# Minibinder variants against a bacterial HD domain-containing protein

The binder covers a mostly helical surface of a bacterial HD domain-containing protein, where nonpolar side chains lie beside loops bearing histidines and charged residues. Its 72 residues form an acidic N-terminal loop and two helices. All structures and binding outcomes here are computed, not measured.

Target sequence: MKEKLLEIIPEFNEIKNEKLREMTLEAMIMAIEKGGWSPSDLAKIPFTLLIEETNVSLLEHTRAVTRICIGMARAIDATLGPKLPINFDFLVSGAILHDVGKLLEYQREGLRYTKSASGKLLRHPFSGVQIATLAGLPDEISHIIANHSHEGDHGKRTNEGILLHHADFTSFEPLKT

Starting binder: GDDDRESDDPDDVYQLLLEQFKLMKIAIKQLREAGGPLSKEEIDKIEAELKRVFKEIFERLSEKYGYPLVNV

Computed backbone of the complex, before any changes:
Amino acid sequence: MKEKLLEIIPEFNEIKNEKLREMTLEAMIMAIEKGGWSPSDLAKIPFTLLIEETNVSLLEHTRAVTRICIGMARAIDATLGPKLPINFDFLVSGAILHDVGKLLEYQREGLRYTKSASGKLLRHPFSGVQIATLAGLPDEISHIIANHSHEGDHGKRTNEGILLHHADFTSFEPLKT
Amino acid sequence: GDDDRESDDPDDVYQLLLEQFKLMKIAIKQLREAGGPLSKEEIDKIEAELKRVFKEIFERLSEKYGYPLVNV
């Protein structure tokens, strides 16, 4: 499973700290297993149930958001440098995992995807905290995940959380009608 | 993303968070009653981390807008 995930999400290797990279990978593995999925399912699961019949997968969305975050962080570093510090590893880990709770929130029913029993209770920012906690990830990752969507709009996002939030909405809003 | 609301009105966010906090408590109770596979210690850790997250958000909303603090 690890080799397949590294192949389909090469952005795992953008995380420089080896221990953090391993925990981020284990969090993804845990979510896949707990949801009853396989790695190949990531390319089939719709990134959202809010857009009827979207052709954008959870995999495509995850990679798009992560690559946007990397681009933002590199541009900021090249221009603002220490004036706007970004923890690159936390940003990439949080970006890869920001929707990980959807693997618990969604289920396959025949040819369709619907909300699971768990998904009727917890939205993915909070079920993502559950996964990150079980994987032993730093609290900073849980904070990024919990606050990435509208639930965090009036809270205090870290710099990494701000970048992720905007990368996520930049990827999502043009796909809404 | 992944939200069907177009408003960032703090009243709407506060109500969303109250509902999510209520549902989180139900989900934790269900985990404890399931009899496995998670241990009591694992459930306690998950609950503590979720409460920490909700507490921070409610404290910020109270500070910025005067909403009542939620005892988490």

Each design mutates the baseline, the best binder so far, and is compared with it.

## 1. Q20F and E56T

In helix 1, Gln20 hydrogen-bonds to the target's Arg123 backbone and rests against Arg123 and Phe126. In helix 2, Glu56 hydrogen-bonds to target His143. With both mutated, predicted binding is weaker, and no reliable pose emerges. Lost hydrogen bonds may be responsible, but neither mutation can be singled out.

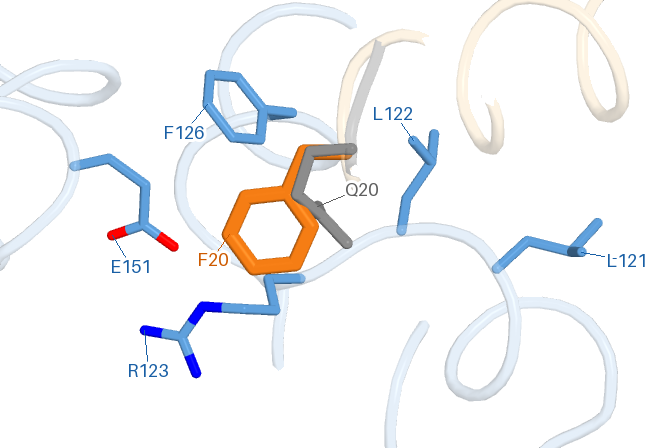
Q20F overlaid on the earlier pose, with the old side chain gray, the new one orange, and target residues, including Arg123 and Phe126, blue. Dashes in these pictures mark polar contacts in a single prediction; some don't hold up in repeat predictions, and the text doesn't count them.

## 2. R5F

Arg5, in the N-terminal loop, lies against target His150. Computed binding goes up sharply, and R5F joins the baseline. Phe5 meets the same histidine, which probably suits an aromatic ring better than a flexible cation. Binder Asp4 and Glu6 gain salt bridges to target Arg123 and Lys176, while binder Asp2 leaves target Lys102 and Tyr106.

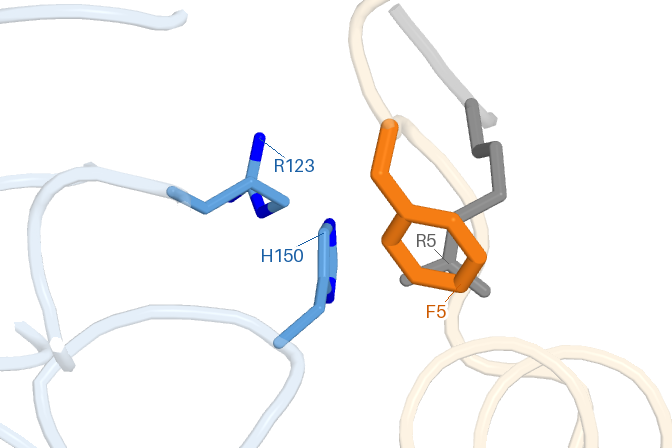
R5F in the new pose, near target Arg123 and His150.

## 3. Q20G

Gln20 now hydrogen-bonds to the target backbone at both Leu121 and Arg123. Predicted affinity decreases greatly, and the binder cannot be placed with confidence. Glycine removes the side-chain amide and may also destabilize helix 1.

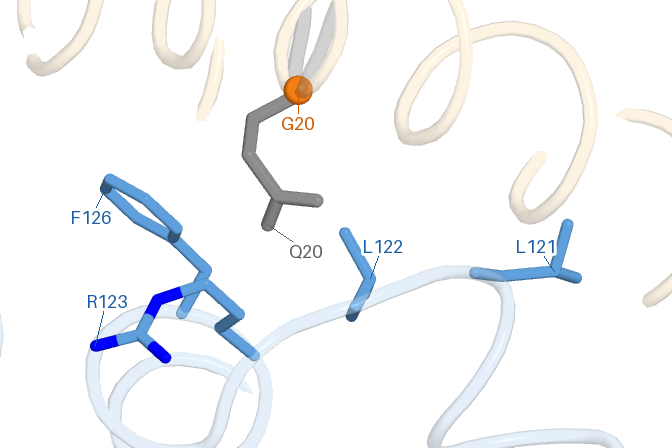
Q20G overlaid on the earlier pose, near target Leu121, Arg123 and Phe126.

## 4. L17I

Leu17, in helix 1, touches target Phe126 and Glu151. The design ranks about the same, so leucine stays. Isoleucine keeps both contacts, suggesting that either shape fits.

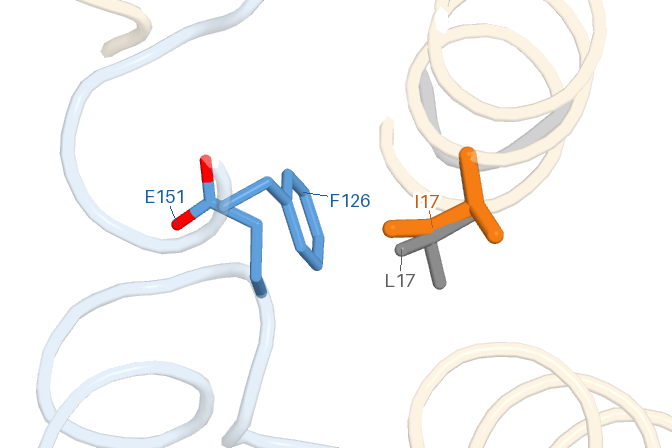
L17I beside target Phe126 and Glu151.

## 5. D3P and V53S

Loop residue Asp3 has no consistent partner, while Val53 in helix 2 sits against target Phe126 and Ala146. Computed binding goes down steeply, leaving the pose uncertain. Serine may be too small and polar for this patch, though proline could also distort the loop.

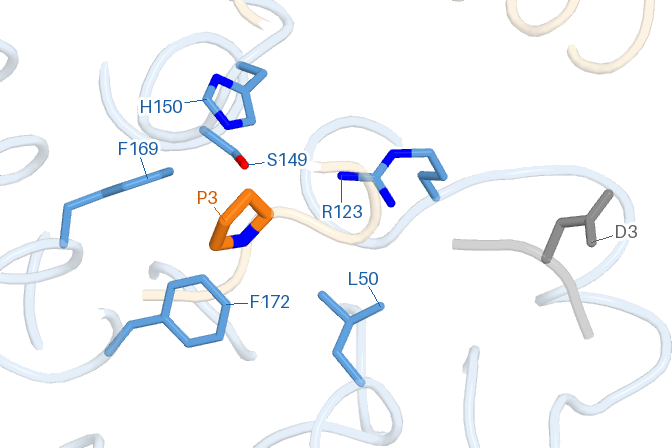
D3P overlaid on the earlier pose, near target Arg123, His150 and Phe172.

## 6. E56L and I57R

In helix 2, Glu56 grazes target His143 and Lys156, and binder Ile57 only just reaches target Asn147 and Glu151. The pair ranks far lower and yields no dependable pose. A charge beside the nonpolar patch around target Phe126 could be costly, but the mutations' effects are not separated.

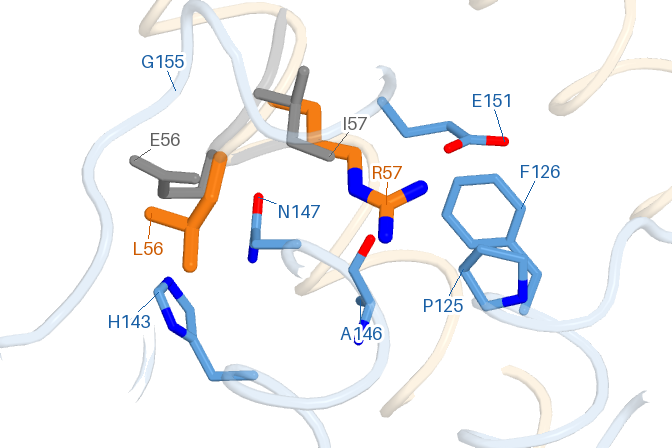
E56L and I57R overlaid on the earlier pose, near target Phe126, His143 and Asn147.

## 7. F54Y

Phe54, in helix 2, packs against target Phe126. Predicted binding is much weaker with tyrosine, and the binding mode is unresolved. Only a hydroxyl is added, which suggests a snug site that cannot accommodate a polar group.

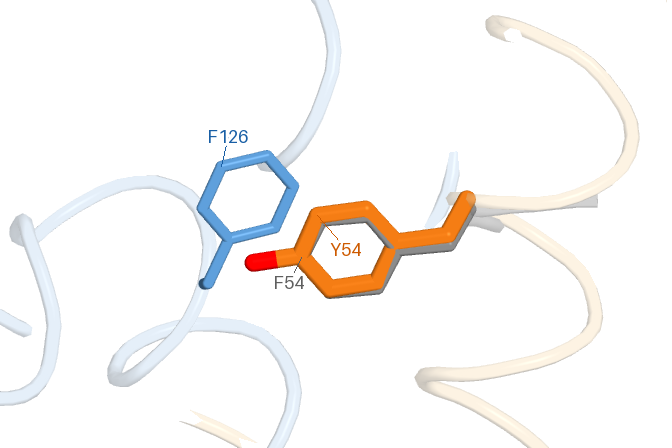
F54Y beside target Phe126.

## 8. L50H and Y65D

In helix 2, binder Leu50 touches target Phe126 and Val129, while binder Tyr65 rests on and hydrogen-bonds to target His154. Predicted affinity decreases. The new His50 keeps the Val129 contact but trades packing with Phe126 for a bond to its backbone. Asp65 retains only a hydrogen bond to His154, and binder Asp8 loses its own. Polar contacts seem a poor substitute for packing here.

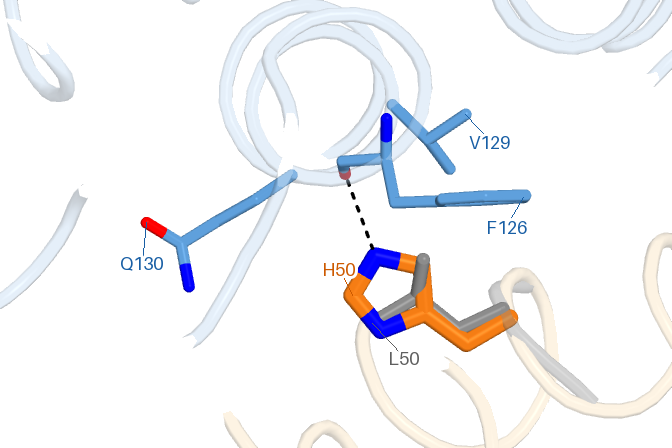
L50H among target Phe126, Val129 and Gln130.

## 9. M24Y

Met24, in helix 1, leans on target Leu122. The design ranks lower. Tyrosine hardly reaches that leucine, perhaps because a rigid ring cannot adapt as methionine does.

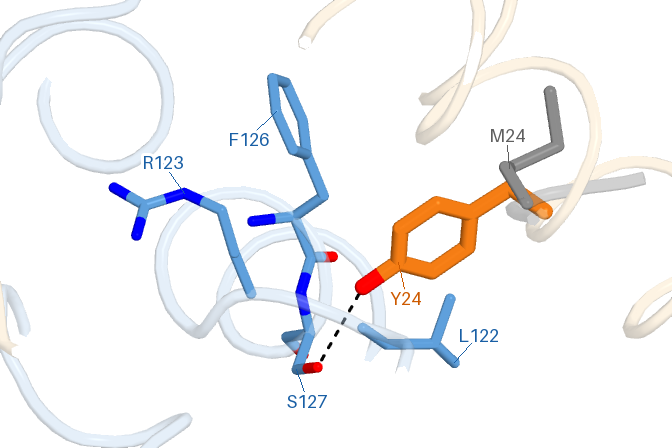
M24Y near target Leu122, Arg123 and Phe126.

## 10. D4L and E6D

Loop residue Asp4 forms a salt bridge with target Arg123, close to the like-charged target Glu105. Binder Glu6 both touches and pairs with target Lys176. Computed binding goes down. Leu4 meets Arg123 without a charge pair, and Asp6 keeps its bridge but loses the packing. These losses, along with binder Leu16 leaving target Glu151, may outweigh new helix 1 contacts with target Leu121.

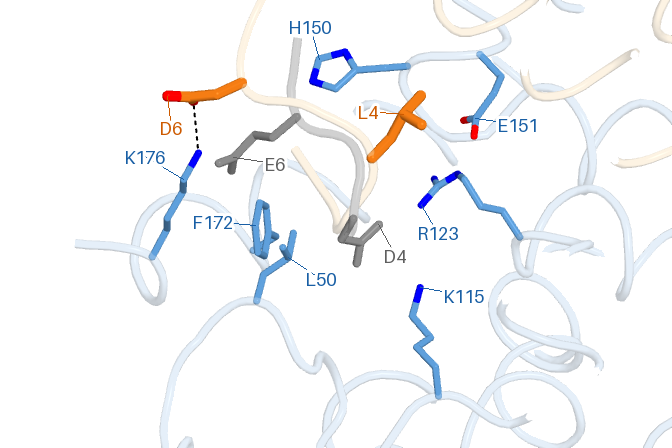
D4L and E6D near target Arg123 and Lys176.

## 11. I26V

Ile26, in helix 1, only brushes target Leu121. Predicted affinity increases, and I26V is carried forward. Valine packs against Leu121, possibly because a smaller side chain lets the helix settle closer. Binder Asp3 and Arg60 also gain contacts with target Tyr106 and Lys156.

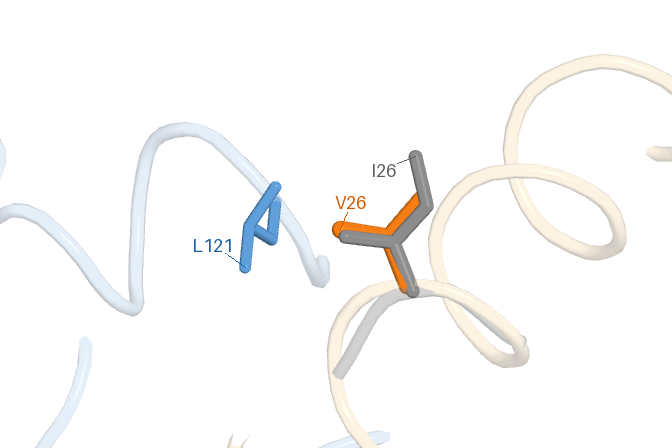
I26V beside target Leu121.

## 12. E49A and I57F

In helix 2, Glu49 touches target Val129 and Thr133 and hydrogen-bonds to Ser142, near the target's negative Asp139. Binder Ile57 skims target Phe126, Asn147 and Glu151. Predicted binding is stronger, so both mutations enter the baseline. Phe57 packs against those three residues and target Ala146, while Ala49 keeps only Thr133. Better filling and reduced repulsion could each contribute.

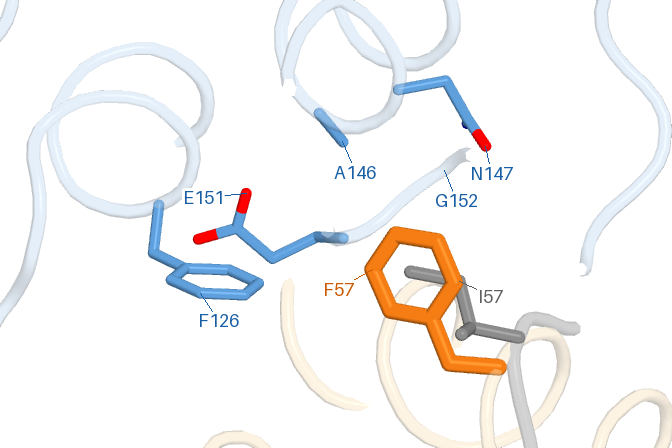
I57F among target Phe126, Ala146, Asn147 and Glu151.

## 13. D8S and R52K

Loop residue Asp8 sits against the like-charged target Asp153 and makes a backbone hydrogen bond to target His154. Arg52, in helix 2, pairs with target Asp139. This design ranks higher and becomes the baseline. Ser8 keeps the backbone bond and adds a hydrogen bond to Asp153, while Lys52 preserves the salt bridge. Relieved repulsion is a plausible cause, although neither mutation is tested alone.

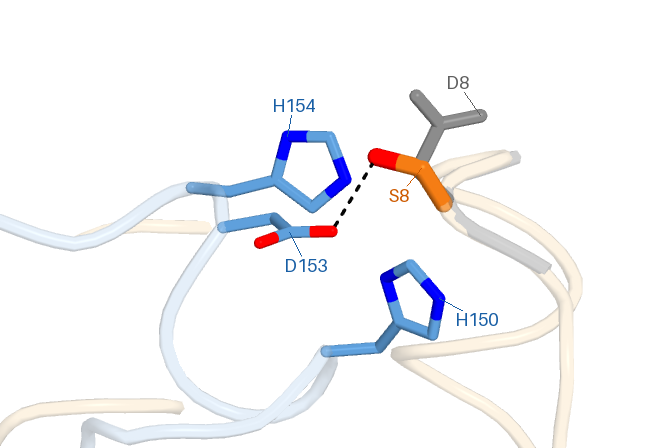
D8S beside target Asp153 and His154.

## 14. L16S and R60E

Leu16 in helix 1 touches target Arg123 and Glu151, and Arg60 in helix 2 touches target Gly155. Computed binding is essentially unchanged, and the baseline stands. Ser16 has no lasting contact, while Glu60 still meets Gly155. Binder Gln20 swaps its bonds to the target backbone for one to Glu151, which may compensate.

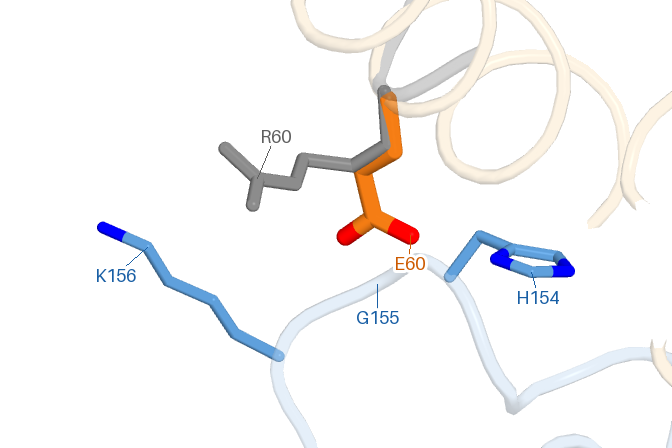
R60E near target His154, Gly155 and Lys156.

## 15. S7T

Loop residue Ser7 makes glancing contact with target His150. Predicted affinity holds steady, and serine is retained. Threonine is just as peripheral, so its extra methyl probably adds little.

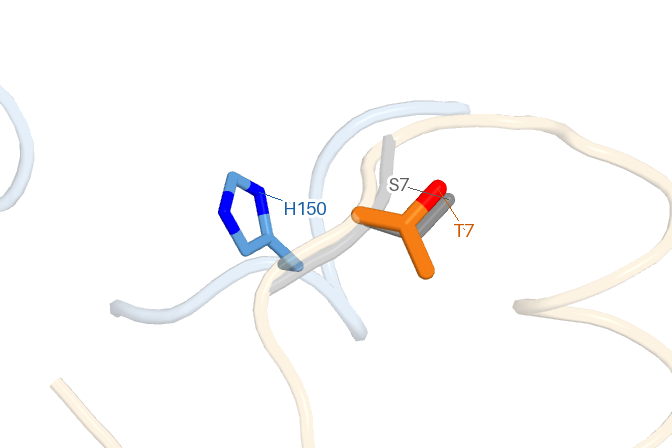
S7T beside target His150.

## 16. D2P

Loop residue Asp2 bonds with the target's Thr48, Ser149 and Arg123, but lies near its negative Glu151. The design ranks level with the baseline and is not kept. Pro2 rests on target Phe169 and Phe172, apparently an even trade of polar contacts for nonpolar ones.

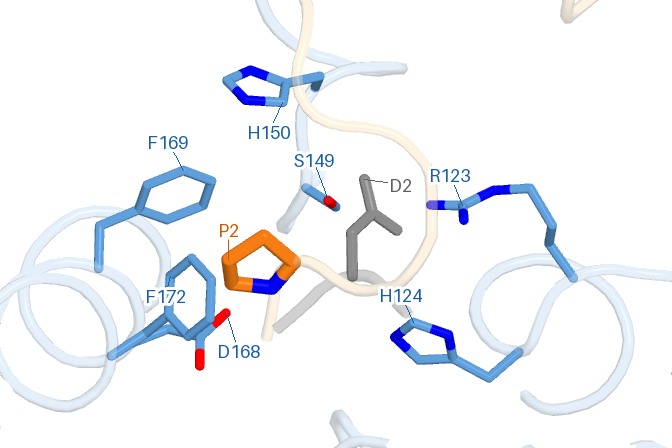
D2P near target Arg123, Phe169 and Phe172.

## 17. D3T and E6Q

Loop residue Asp3 touches the target's Tyr106 and pairs with its Arg123, near its negative Glu105. Binder Glu6 touches target Leu50 and pairs with target Lys176. Predicted binding is similar, and neither mutation is adopted. Thr3 hydrogen-bonds to Glu105, perhaps offsetting the lost salt bridges, and Gln6 stays against target Leu50.

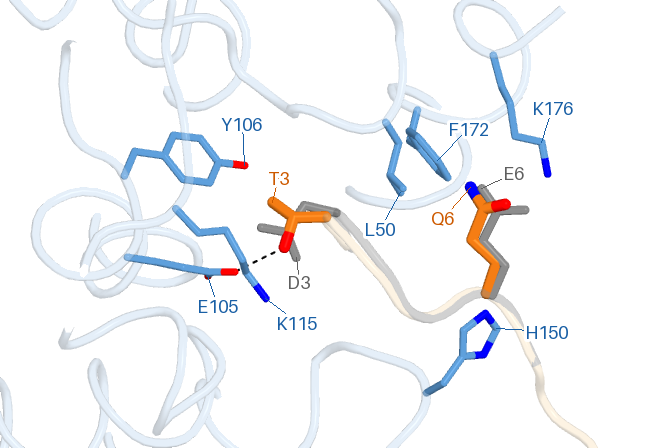
D3T and E6Q near target Leu50, Glu105, Tyr106 and Lys176.

## 18. P10Y and V13L

Pro10 and Val13, early in helix 1, both contact target His154. Predicted affinity decreases sharply. Both replacements still touch it, but binder Ser8 loses its hydrogen bonds to target Asp153 and His154, and binder Leu16 leaves target Glu151. The added bulk may push the binder away from this loop.

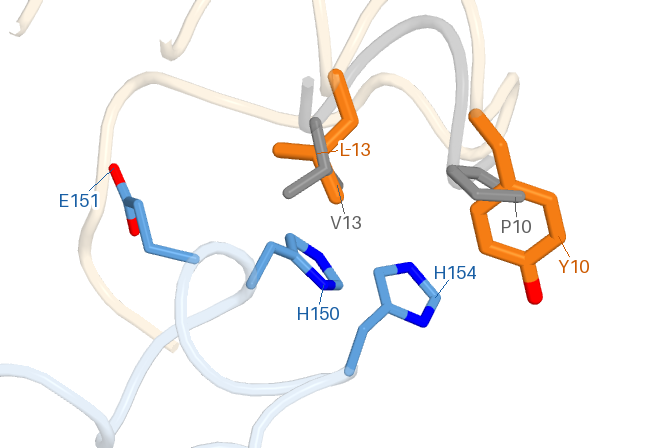
P10Y and V13L near target His150, Glu151 and His154.

## The best design and what the target wants

Design 13 is the best overall and ranks far higher than the start. It carries R5F, D8S, I26V, E49A, R52K and I57F, and its predicted interface is confident.

Final binder: GDDDFESSDPDDVYQLLLEQFKLMKVAIKQLREAGGPLSKEEIDKIEAALKKVFKEFFERLSEKYGYPLVNV

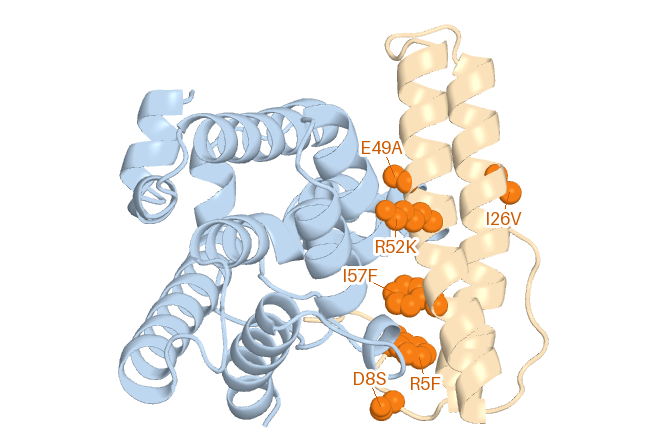
The final complex, with the target pale blue, the binder pale orange, and side chains that differ from the start as orange spheres.

The predictions favor a nonpolar cluster of binder Leu50, Val53, Phe54 and Phe57 around target Phe126, with binder Gln20 hydrogen-bonding to the nearby target backbone. They prefer an aromatic ring at position 5 against target His150, valine at 26 against target Leu121, and methionine over tyrosine at 24. Target His154 is best surrounded by the binder's compact Pro10 and Val13 and the ring of its Tyr65.

The top-ranked design also has small, neutral residues at 8 and 49, near target Asp153 and Asp139, and a positive one at 52, though this evidence comes from paired mutations. Binder positions 2, 7 and 17 tolerate the replacements tried. The predictions argue against polar or charged groups in the cluster around target Phe126, against replacing binder Gln20, and against extra bulk beside target His154.